The target is a bacterial RelE-like toxin, a translational repressor from a toxin-antitoxin system: MAYTSTVKYAPMSLVEMPEFTERAEELLSEEQCYELLTHIAQNPECGDVMPGTGGVRKLRWALAGKGKRGGARVIYYYHDRHMPILLITMYPKSAKRDLSQAEKNELKKLMPVLVTTYKSRRRGER

The starting minibinder has 84 residues: EDDAEKAFLELAEEAASSYGASDLVRRLARAFIILMDDEEVADSLREEREELAESKDGERTRAVFRFNDDGVTIRVYVVVFEEQ

Predicted complex (target, then binder):
Amino acid sequence: MAYTSTVKYAPMSLVEMPEFTERAEELLSEEQCYELLTHIAQNPECGDVMPGTGGVRKLRWALAGKGKRGGARVIYYYHDRHMPILLITMYPKSAKRDLSQAEKNELKKLMPVLVTTYKSRRRGER
Amino acid sequence: EDDAEKAFLELAEEAASSYGASDLVRRLARAFIILMDDEEVADSLREEREELAESKDGERTRAVFRFNDDGVTIRVYVVVFEEQ
């Protein structure tokens, strides 16, 4: 038996929503995407909460080899460890500065219901 | 309980089909319904999480799998690491 200081392997699930998958395929290699998702899984609160969205976060992510100002914004939702992290979308720093106000309002309405529904549907399963 | 699920389904379906709903949110809501309701997705998540939890010494620290349903693609990434 290997020595471990902890025996708690708590797998973290992340779900890529369709928009995220499409944008990530345009911006990242497969390995770069794994690096990003692993980082978020290890640091689920690393992104800043976007006001007016019901808890959606924006992470600023450097794109290696893209020059001095290369970067991307990763939009995701983390509630707690009993629900998958939802990767909502991604865009390069140069393309879009923020979600629209309409998108923020819609997310604000959706996120609380989404959390309640998922936990009710998945009670006891984790 | 059932009231919360019904409210979500109504909101998600409204977002998915209504005028004025952004494409981002419409696609998100539809994909989440699949994530929540599809037993194949739930079973795959459970199985992969169990397999990863039983892995040792970096044999297998992540899994990626994909579902396609009604033109919607959901990609799932599961990772195992030491507690933070």
């Amino acid at each position: 038996m290997a020595y471990t200081s902890t025996v708690k392997y708590a797998p973290m699930s992340l779900v890529e929503m369709p928009e995220f998958t499409e944008r990530a395929e345009e911006l990242l290699s497969e390995e770069q995407c794994y690096e990003l998702l692993t980082h978020i899984a290890q640091n689920p609160e690393c992104g800043d909460v976007m006001p007016g969205t019901g808890g959606v976060r924006k992470l600023r992510w450097a794109l290696a080899g893209k020059g001095k100002r290369g970067g991307a914004r990763v939009i995701y939702y983390y509630h707690d460890r009993h629900m998958p992290i939802l990767l909502i979308t991604m865009y390069p720093k140069s393309a879009k500065r923020d979600l629209s106000q309409a998108e923020k309002n819609e997310l604000k309405k959706l996120m609380p219901v989404l959390v309640t529904t998922y936990k009710s549907r998945r009670r006891g399963e984790r | 309980e059932d009231d919360a699920e019904k409210a979500f389904l109504e909101l998600a379906e409204e977002a998915a089909s209504s005028y004025g709903a952004s494409d981002l949110v419409r696609r998100l809501a539809r994909a989440f319904i699949i994530l929540m309701d599809d037993e194949e997705v739930a079973d795959s998540l459970r199985e992969e999480r169990e397999e990863l939890a039983e892995s040792k010494d970096g044999e297998r620290t992540r899994a990626v799998f994909r579902f396609n349903d009604d033109g919607v693609t959901i990609r799932v990434y599961v990772v195992v690491f030491e507690e933070q």

The site has two main parts. The binder's first two helices lie against a largely hydrophobic target surface that includes M17, L110, L114 and Y118. Its second strand pairs with the target strand running from M12 to E16, beside the target helix bearing Y34, L37 and A41.

All structures and binding effects here are computed predictions, not laboratory measurements. Each trial makes substitutions in the binder and compares the result with the reference, the best design so far.

Trial 1. Per the model, F81V probably boosts affinity. In the loop after the binder's second strand, phenylalanine packs against target M12, A41 and Q42. Valine keeps A41 and Q42 and adds a backbone hydrogen bond to target A10, while binder E82 reaches target V7. The smaller side chain may let the loop settle closer. This variant becomes the reference.

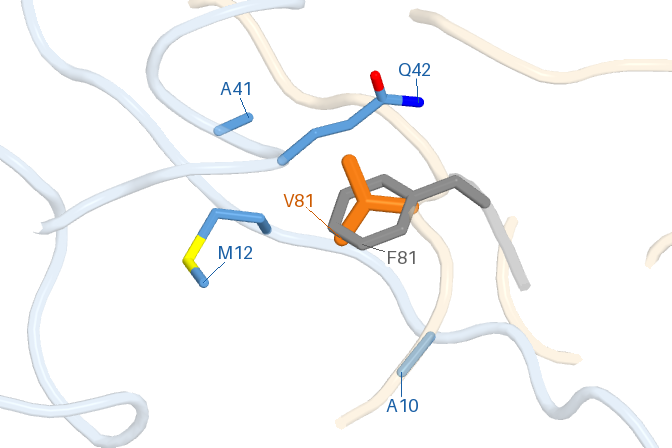
F81V beside target A10, M12, A41 and Q42, with the old side chain gray, the new one orange and target residues blue. These views use one predicted model apiece and draw its polar contacts as dashes; some don't hold up in repeat predictions, and the text doesn't count them.

Trial 2. For F32Q+R62E+R75N, the predicted change in binding is a decrease. Glutamine puts a polar group against hydrophobic target L86 and L114, though it hydrogen-bonds to Y118. On the binder's strands, E62 loses arginine's salt bridge to target E31 and packing on Y34, and N75 loses the salt bridge to target E16. Either the added polarity or the loss of positive charge near glutamates could be responsible. The reference stays.

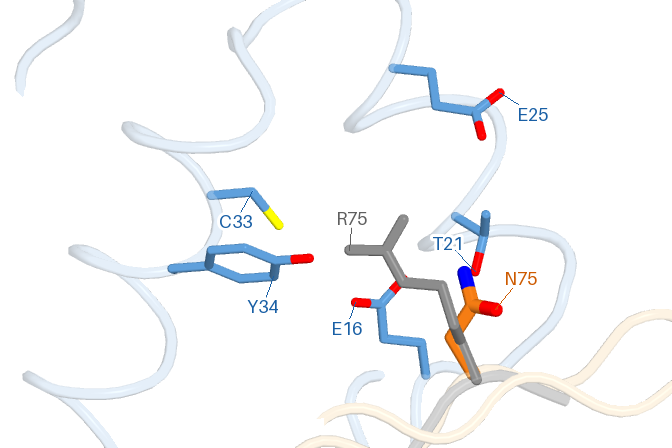
R75N with target E16, T21, E25, C33 and Y34.

Trial 3. The thing to know about T73G is that it leaves the modelled interaction about as strong. This second-strand threonine only grazes target E16 and P18, and glycine still grazes P18. There seems to be little to lose here, and the substitution is not kept.

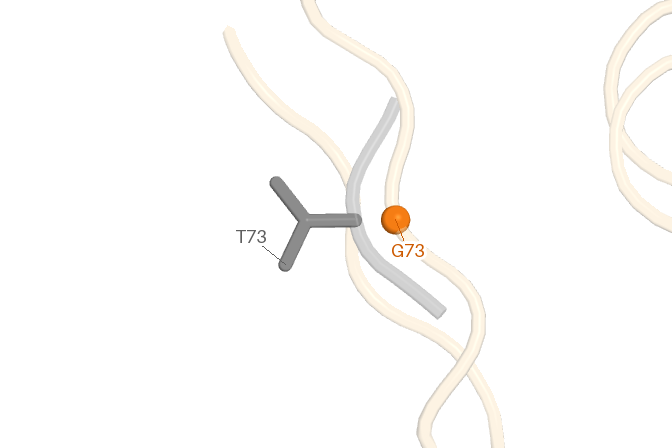
T73G, with no target residue close enough to be drawn.

Trial 4. Versus the reference, A4L+L35A+A53L is predicted to be the weaker binder. L4, in the first helix, moves its packing from target T116 to T117 and R121. L53, in the third, adds target A10 to P11. A35, in the second, still meets target V15 but loses its backbone hydrogen bond to R122. A shorter side chain at 35 or crowding by the leucines might explain the result, but the contacts do not settle it. None is kept.

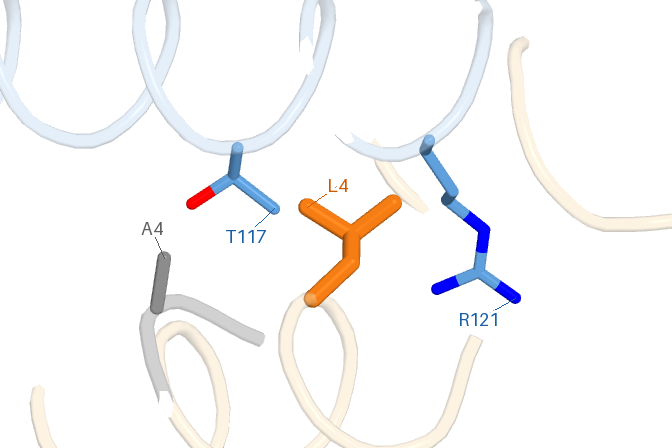
A4L near target T117 and R121, with the old binder laid onto the new pose.

Trial 5. The model suggests that E82R does not alter affinity. Both side chains pack on target V7 and Y9 from the binder's terminal loop. Their opposite charges apparently matter little at this edge, and E82 stays.

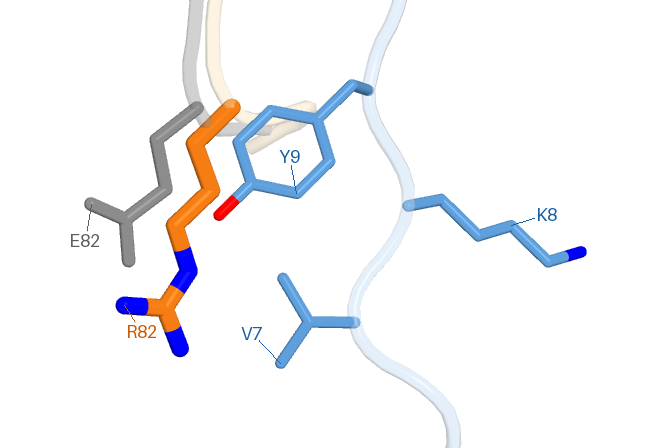
E82R beside target V7, K8 and Y9.

Trial 6. Computed binding decreases with M36S+L52I+V72F. Serine, in the second helix, keeps target Y118 but gives up methionine's packing on T117. I52 loses a faint contact with target P11. F72, on the second strand, now packs on target P18, while binder A31 loses that contact. Lost packing or competition for P18 may contribute, and the variant is dropped.

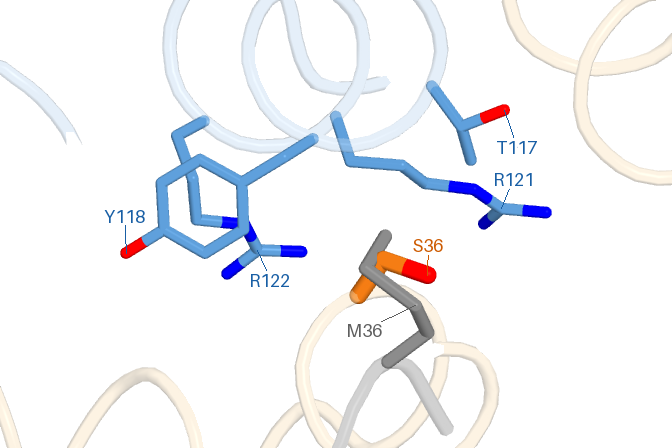
M36S with target T117, Y118, R121 and R122.

Trial 7. D37E is expected to leave the strength of the interaction alone. Aspartate in the second helix forms a salt bridge with target R121, whereas the longer glutamate finds no lasting partner. That bridge appears dispensable, perhaps because water competes well for such charges. The reference is unchanged.

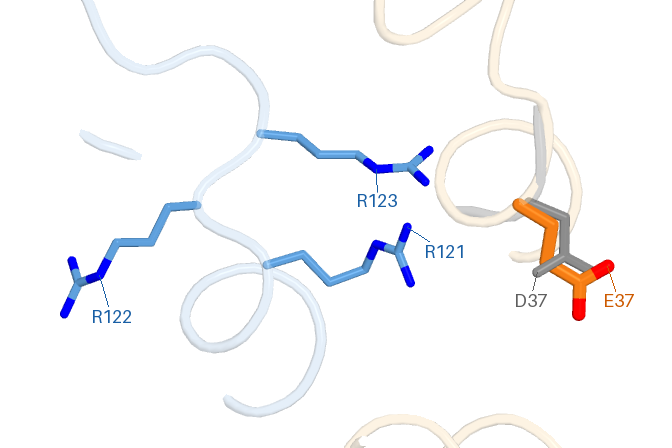
D37E near target R121, R122 and R123.

Trial 8. Against the reference, F32M is probably an equally good binder. Phenylalanine in the second helix packs on target L114 and Y118, while methionine meets M17, L86 and L114. A flexible hydrophobic chain seems able to stand in for the ring. With no predicted gain, F32 stays.

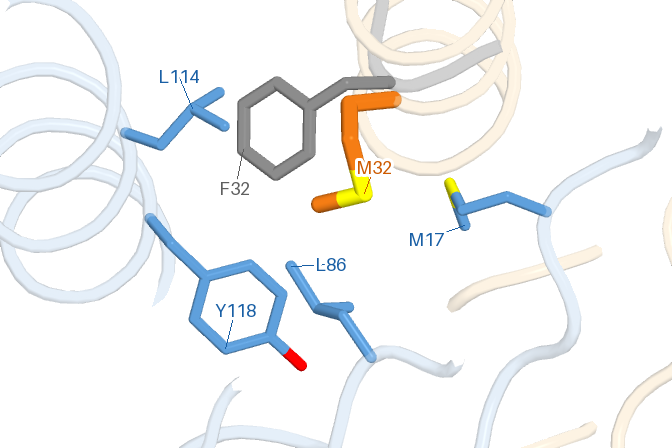
F32M among target M17, L86, L114 and Y118.

Trial 9. Per the model, L28M+F32I+L35Y probably leaves affinity where it is. All three lie in the second helix. M28 keeps target M17 and trades L110 for I88, L107 and M111. I32 packs on target M17 and L114. Y35 keeps target V15 and adds P84, but loses the backbone bond to R122. This face apparently accepts several arrangements of hydrophobic bulk, and the variant is not adopted.

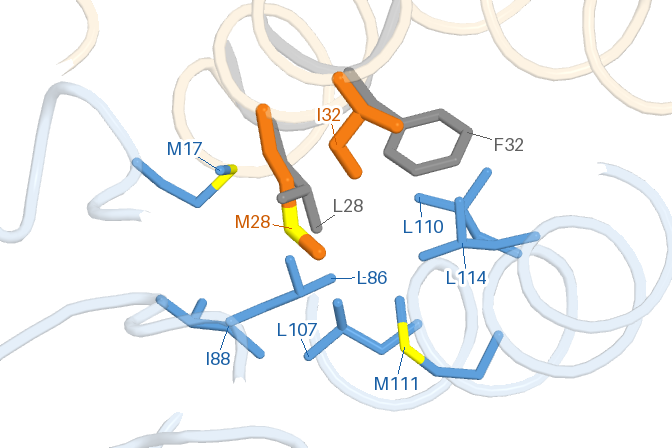
L28M and F32I with target M17, L86, I88, L107, L110, M111 and L114.

Trial 10. For R46P+V79L+E82D, the predicted change in binding is a large decrease. L79 keeps its backbone pairing with target M12 and adds packing on L14, L37 and A41. D82 retains target V7 and Y9. P46 packs on target P11, but nearby binder R49 loses its hydrogen bonds to target P11 and S13. Proline lacks a backbone NH and may distort the third helix, and leucine may crowd the paired strands. Their effects cannot be separated, and all three substitutions are dropped.

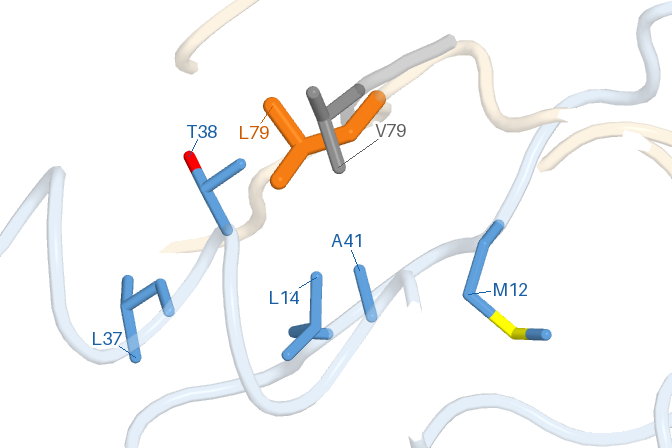
V79L with target M12, L14, L37, T38 and A41.

Trial 11. The point about E5M+V72P+R75K is that it weakens the modelled interaction. M5, in the first helix, replaces a salt bridge to target R121 with packing on T117 and R121. K75 keeps its backbone pairing with target E16 but moves its salt bridge to E25. P72 grazes target P18 as valine does, though proline could strain the strand. No single cause is isolated, and the reference stands.

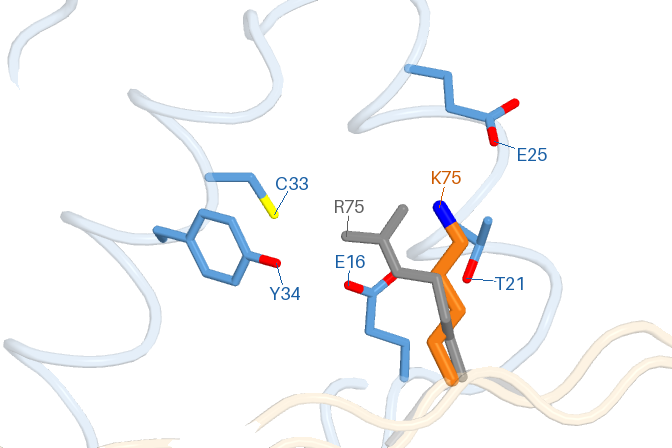
R75K with target E16, T21, E25, C33 and Y34.

Trial 12. Compared with the reference, E5D is predicted to bind equally well. The shorter aspartate loses the salt bridge to target R121 and makes no stable contact. Losing that bridge alone is therefore unlikely to explain the previous result. E5 stays.

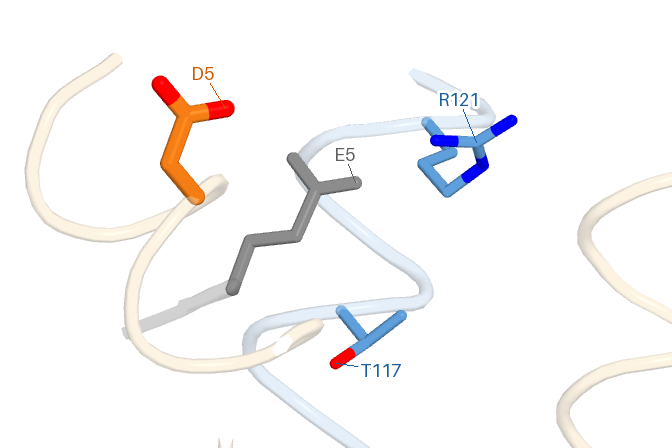
E5D near target T117 and R121.

Trial 13. By the model's estimate, D37E+L45M+Y77T does not alter affinity. E37 again loses the bridge to target R121, and M45, in the third helix, only brushes target S13 and Y118, as leucine does. On the second strand, T77 gives up packing on target L14 and Y34 and a hydrogen bond to T38, but keeps L37 and its backbone pairing with L14. The pairing may matter more than the ring. Nothing is carried forward.

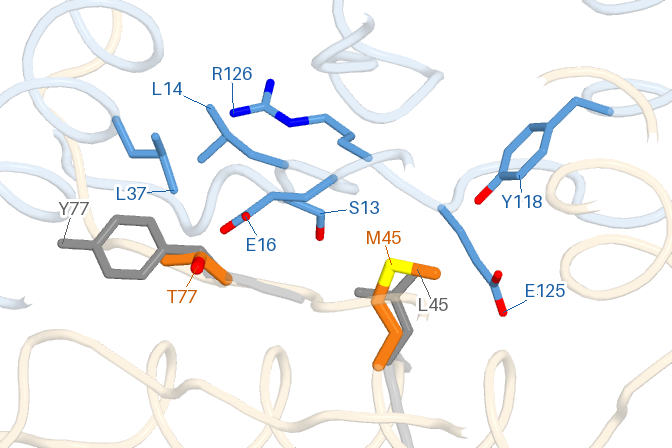
Y77T and L45M with target S13, L14, E16, L37, Y118, E125 and R126.

Trial 14. The computed change in binding for Y77F is essentially none. Removing the hydroxyl removes the hydrogen bond to target T38, while the ring still packs on L14, Y34 and L37. That bond seems to contribute little, and the reference remains.

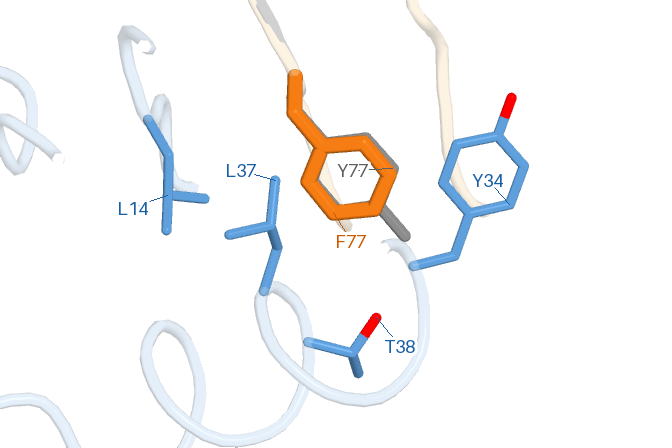
Y77F beside target L14, Y34, L37 and T38.

Trial 15. F8L+D37E+V81Y is expected to weaken the interaction. In the first helix, F8 spans target L110, V113, L114 and T117, but leucine reaches only T117. Y81 keeps the backbone bond to target A10 yet loses packing on A41. E37 merely brushes target R121. Since D37E alone is neutral, suspicion falls on the smaller residue at 8, the larger one at 81, or both. The variant is dropped.

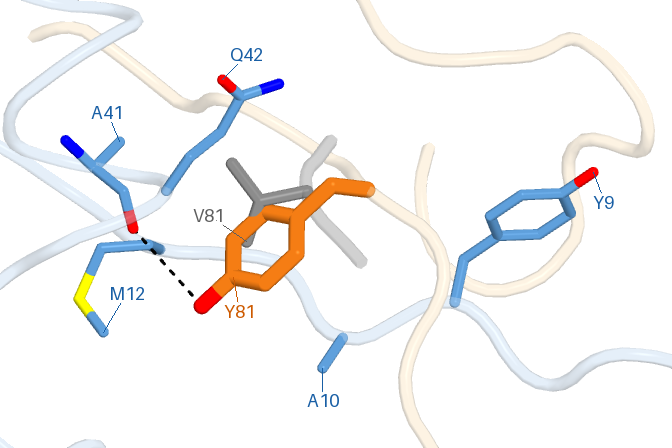
V81Y with target Y9, A10, M12, A41 and Q42.

Trial 16. Versus the reference, F32L+V76M+E82F is probably an equally good binder. L32 keeps target L114 and exchanges Y118 for M17, again suggesting that this patch accepts varied hydrophobic shapes. M76, on the second strand, only skims target L14 and V15, like valine. F82 keeps target V7 but loses Y9. None is adopted.

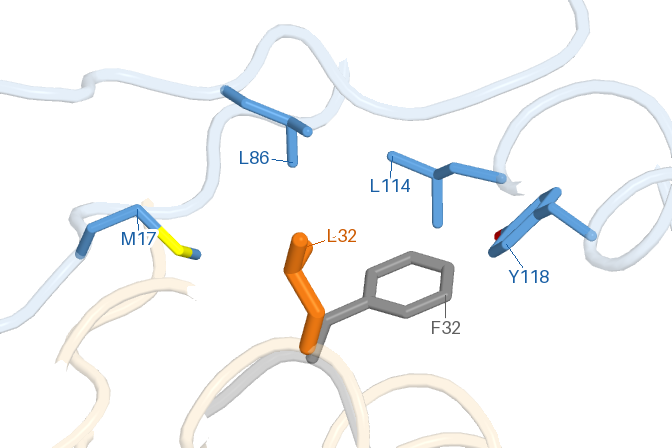
F32L among target M17, L86, L114 and Y118.

Trial 17. Per the model, S44R+Y77H+V80R probably boosts affinity. H77 retains tyrosine's backbone pairing with target L14 and packing on L14, Y34 and L37, but hydrogen-bonds to E16 instead of T38. Binder R62 takes over T38, and binder V79 gains packing on target L14. R80 packs on target Y9 as valine does, and position 44, in the third helix, has no persistent contact before or after. Histidine's compact, polar ring plausibly suits this mixed pocket, but the arginines may also contribute. All three enter the new reference.

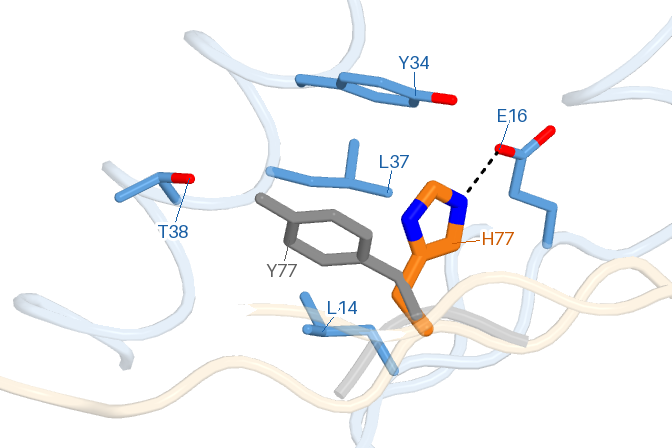
Y77H with target L14, E16, Y34, L37 and T38.

Trial 18. For V79I, the predicted change in binding is a large decrease. Valine pairs its backbone with target M12 and packs on L14 and A41. Isoleucine loses these contacts and meets P11 instead, as the whole binder shifts and its R49 loses the hydrogen bond to target P11. There may be no room for the extra carbon, which would also fit the result with leucine in trial 10. V79 stays.

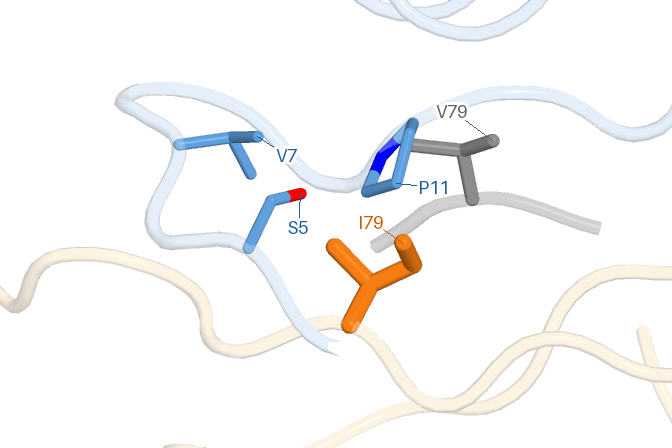
V79I near target S5, V7 and P11, with the old binder laid onto the new pose.

The best design overall carries S44R+Y77H+V80R+F81V. It is predicted to bind better than the starting design, with a confidently modelled interface: EDDAEKAFLELAEEAASSYGASDLVRRLARAFIILMDDEEVADRLREEREELAESKDGERTRAVFRFNDDGVTIRVHVVRVEEQ

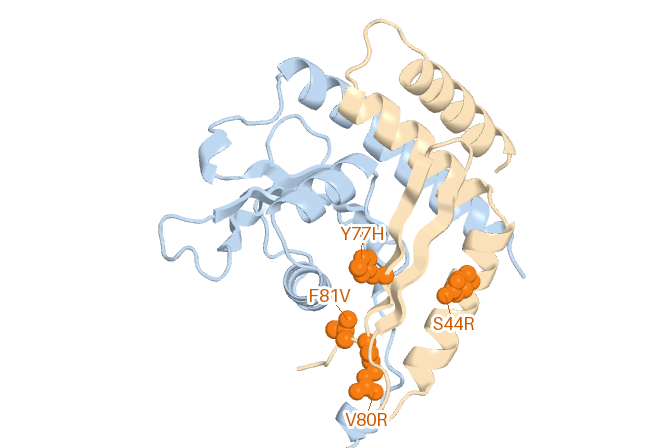
The final complex, with the target pale blue, the binder pale orange and side chains that differ from the start as orange spheres.

The predictions favor a binder whose strand pairs with target M12, L14 and E16 through positions 79, 77 and 75. They prefer valine at 79 and valine over phenylalanine at 81. Position 77 tolerates several side chains, with histidine present in the best combination. Arginines at binder 49, 62 and 75 supply polar contacts, although none is tested alone.

On the helical face, the predictions favor hydrophobic side chains at binder 8, 28, 32, 35 and 36, covering target V15, M17 and the stretch from L110 to Y118. The exact shape at 32 is negotiable, while the individual salt bridges to target R121 and the charge at binder 82 seem to matter little.

The clearest thing to avoid is extra bulk at binder 79. Evidence from combined substitutions also argues, less firmly, against shrinking 8, 35 or 36, making 32 polar, removing positive charge at 62 and 75, or putting proline into the third helix or second strand.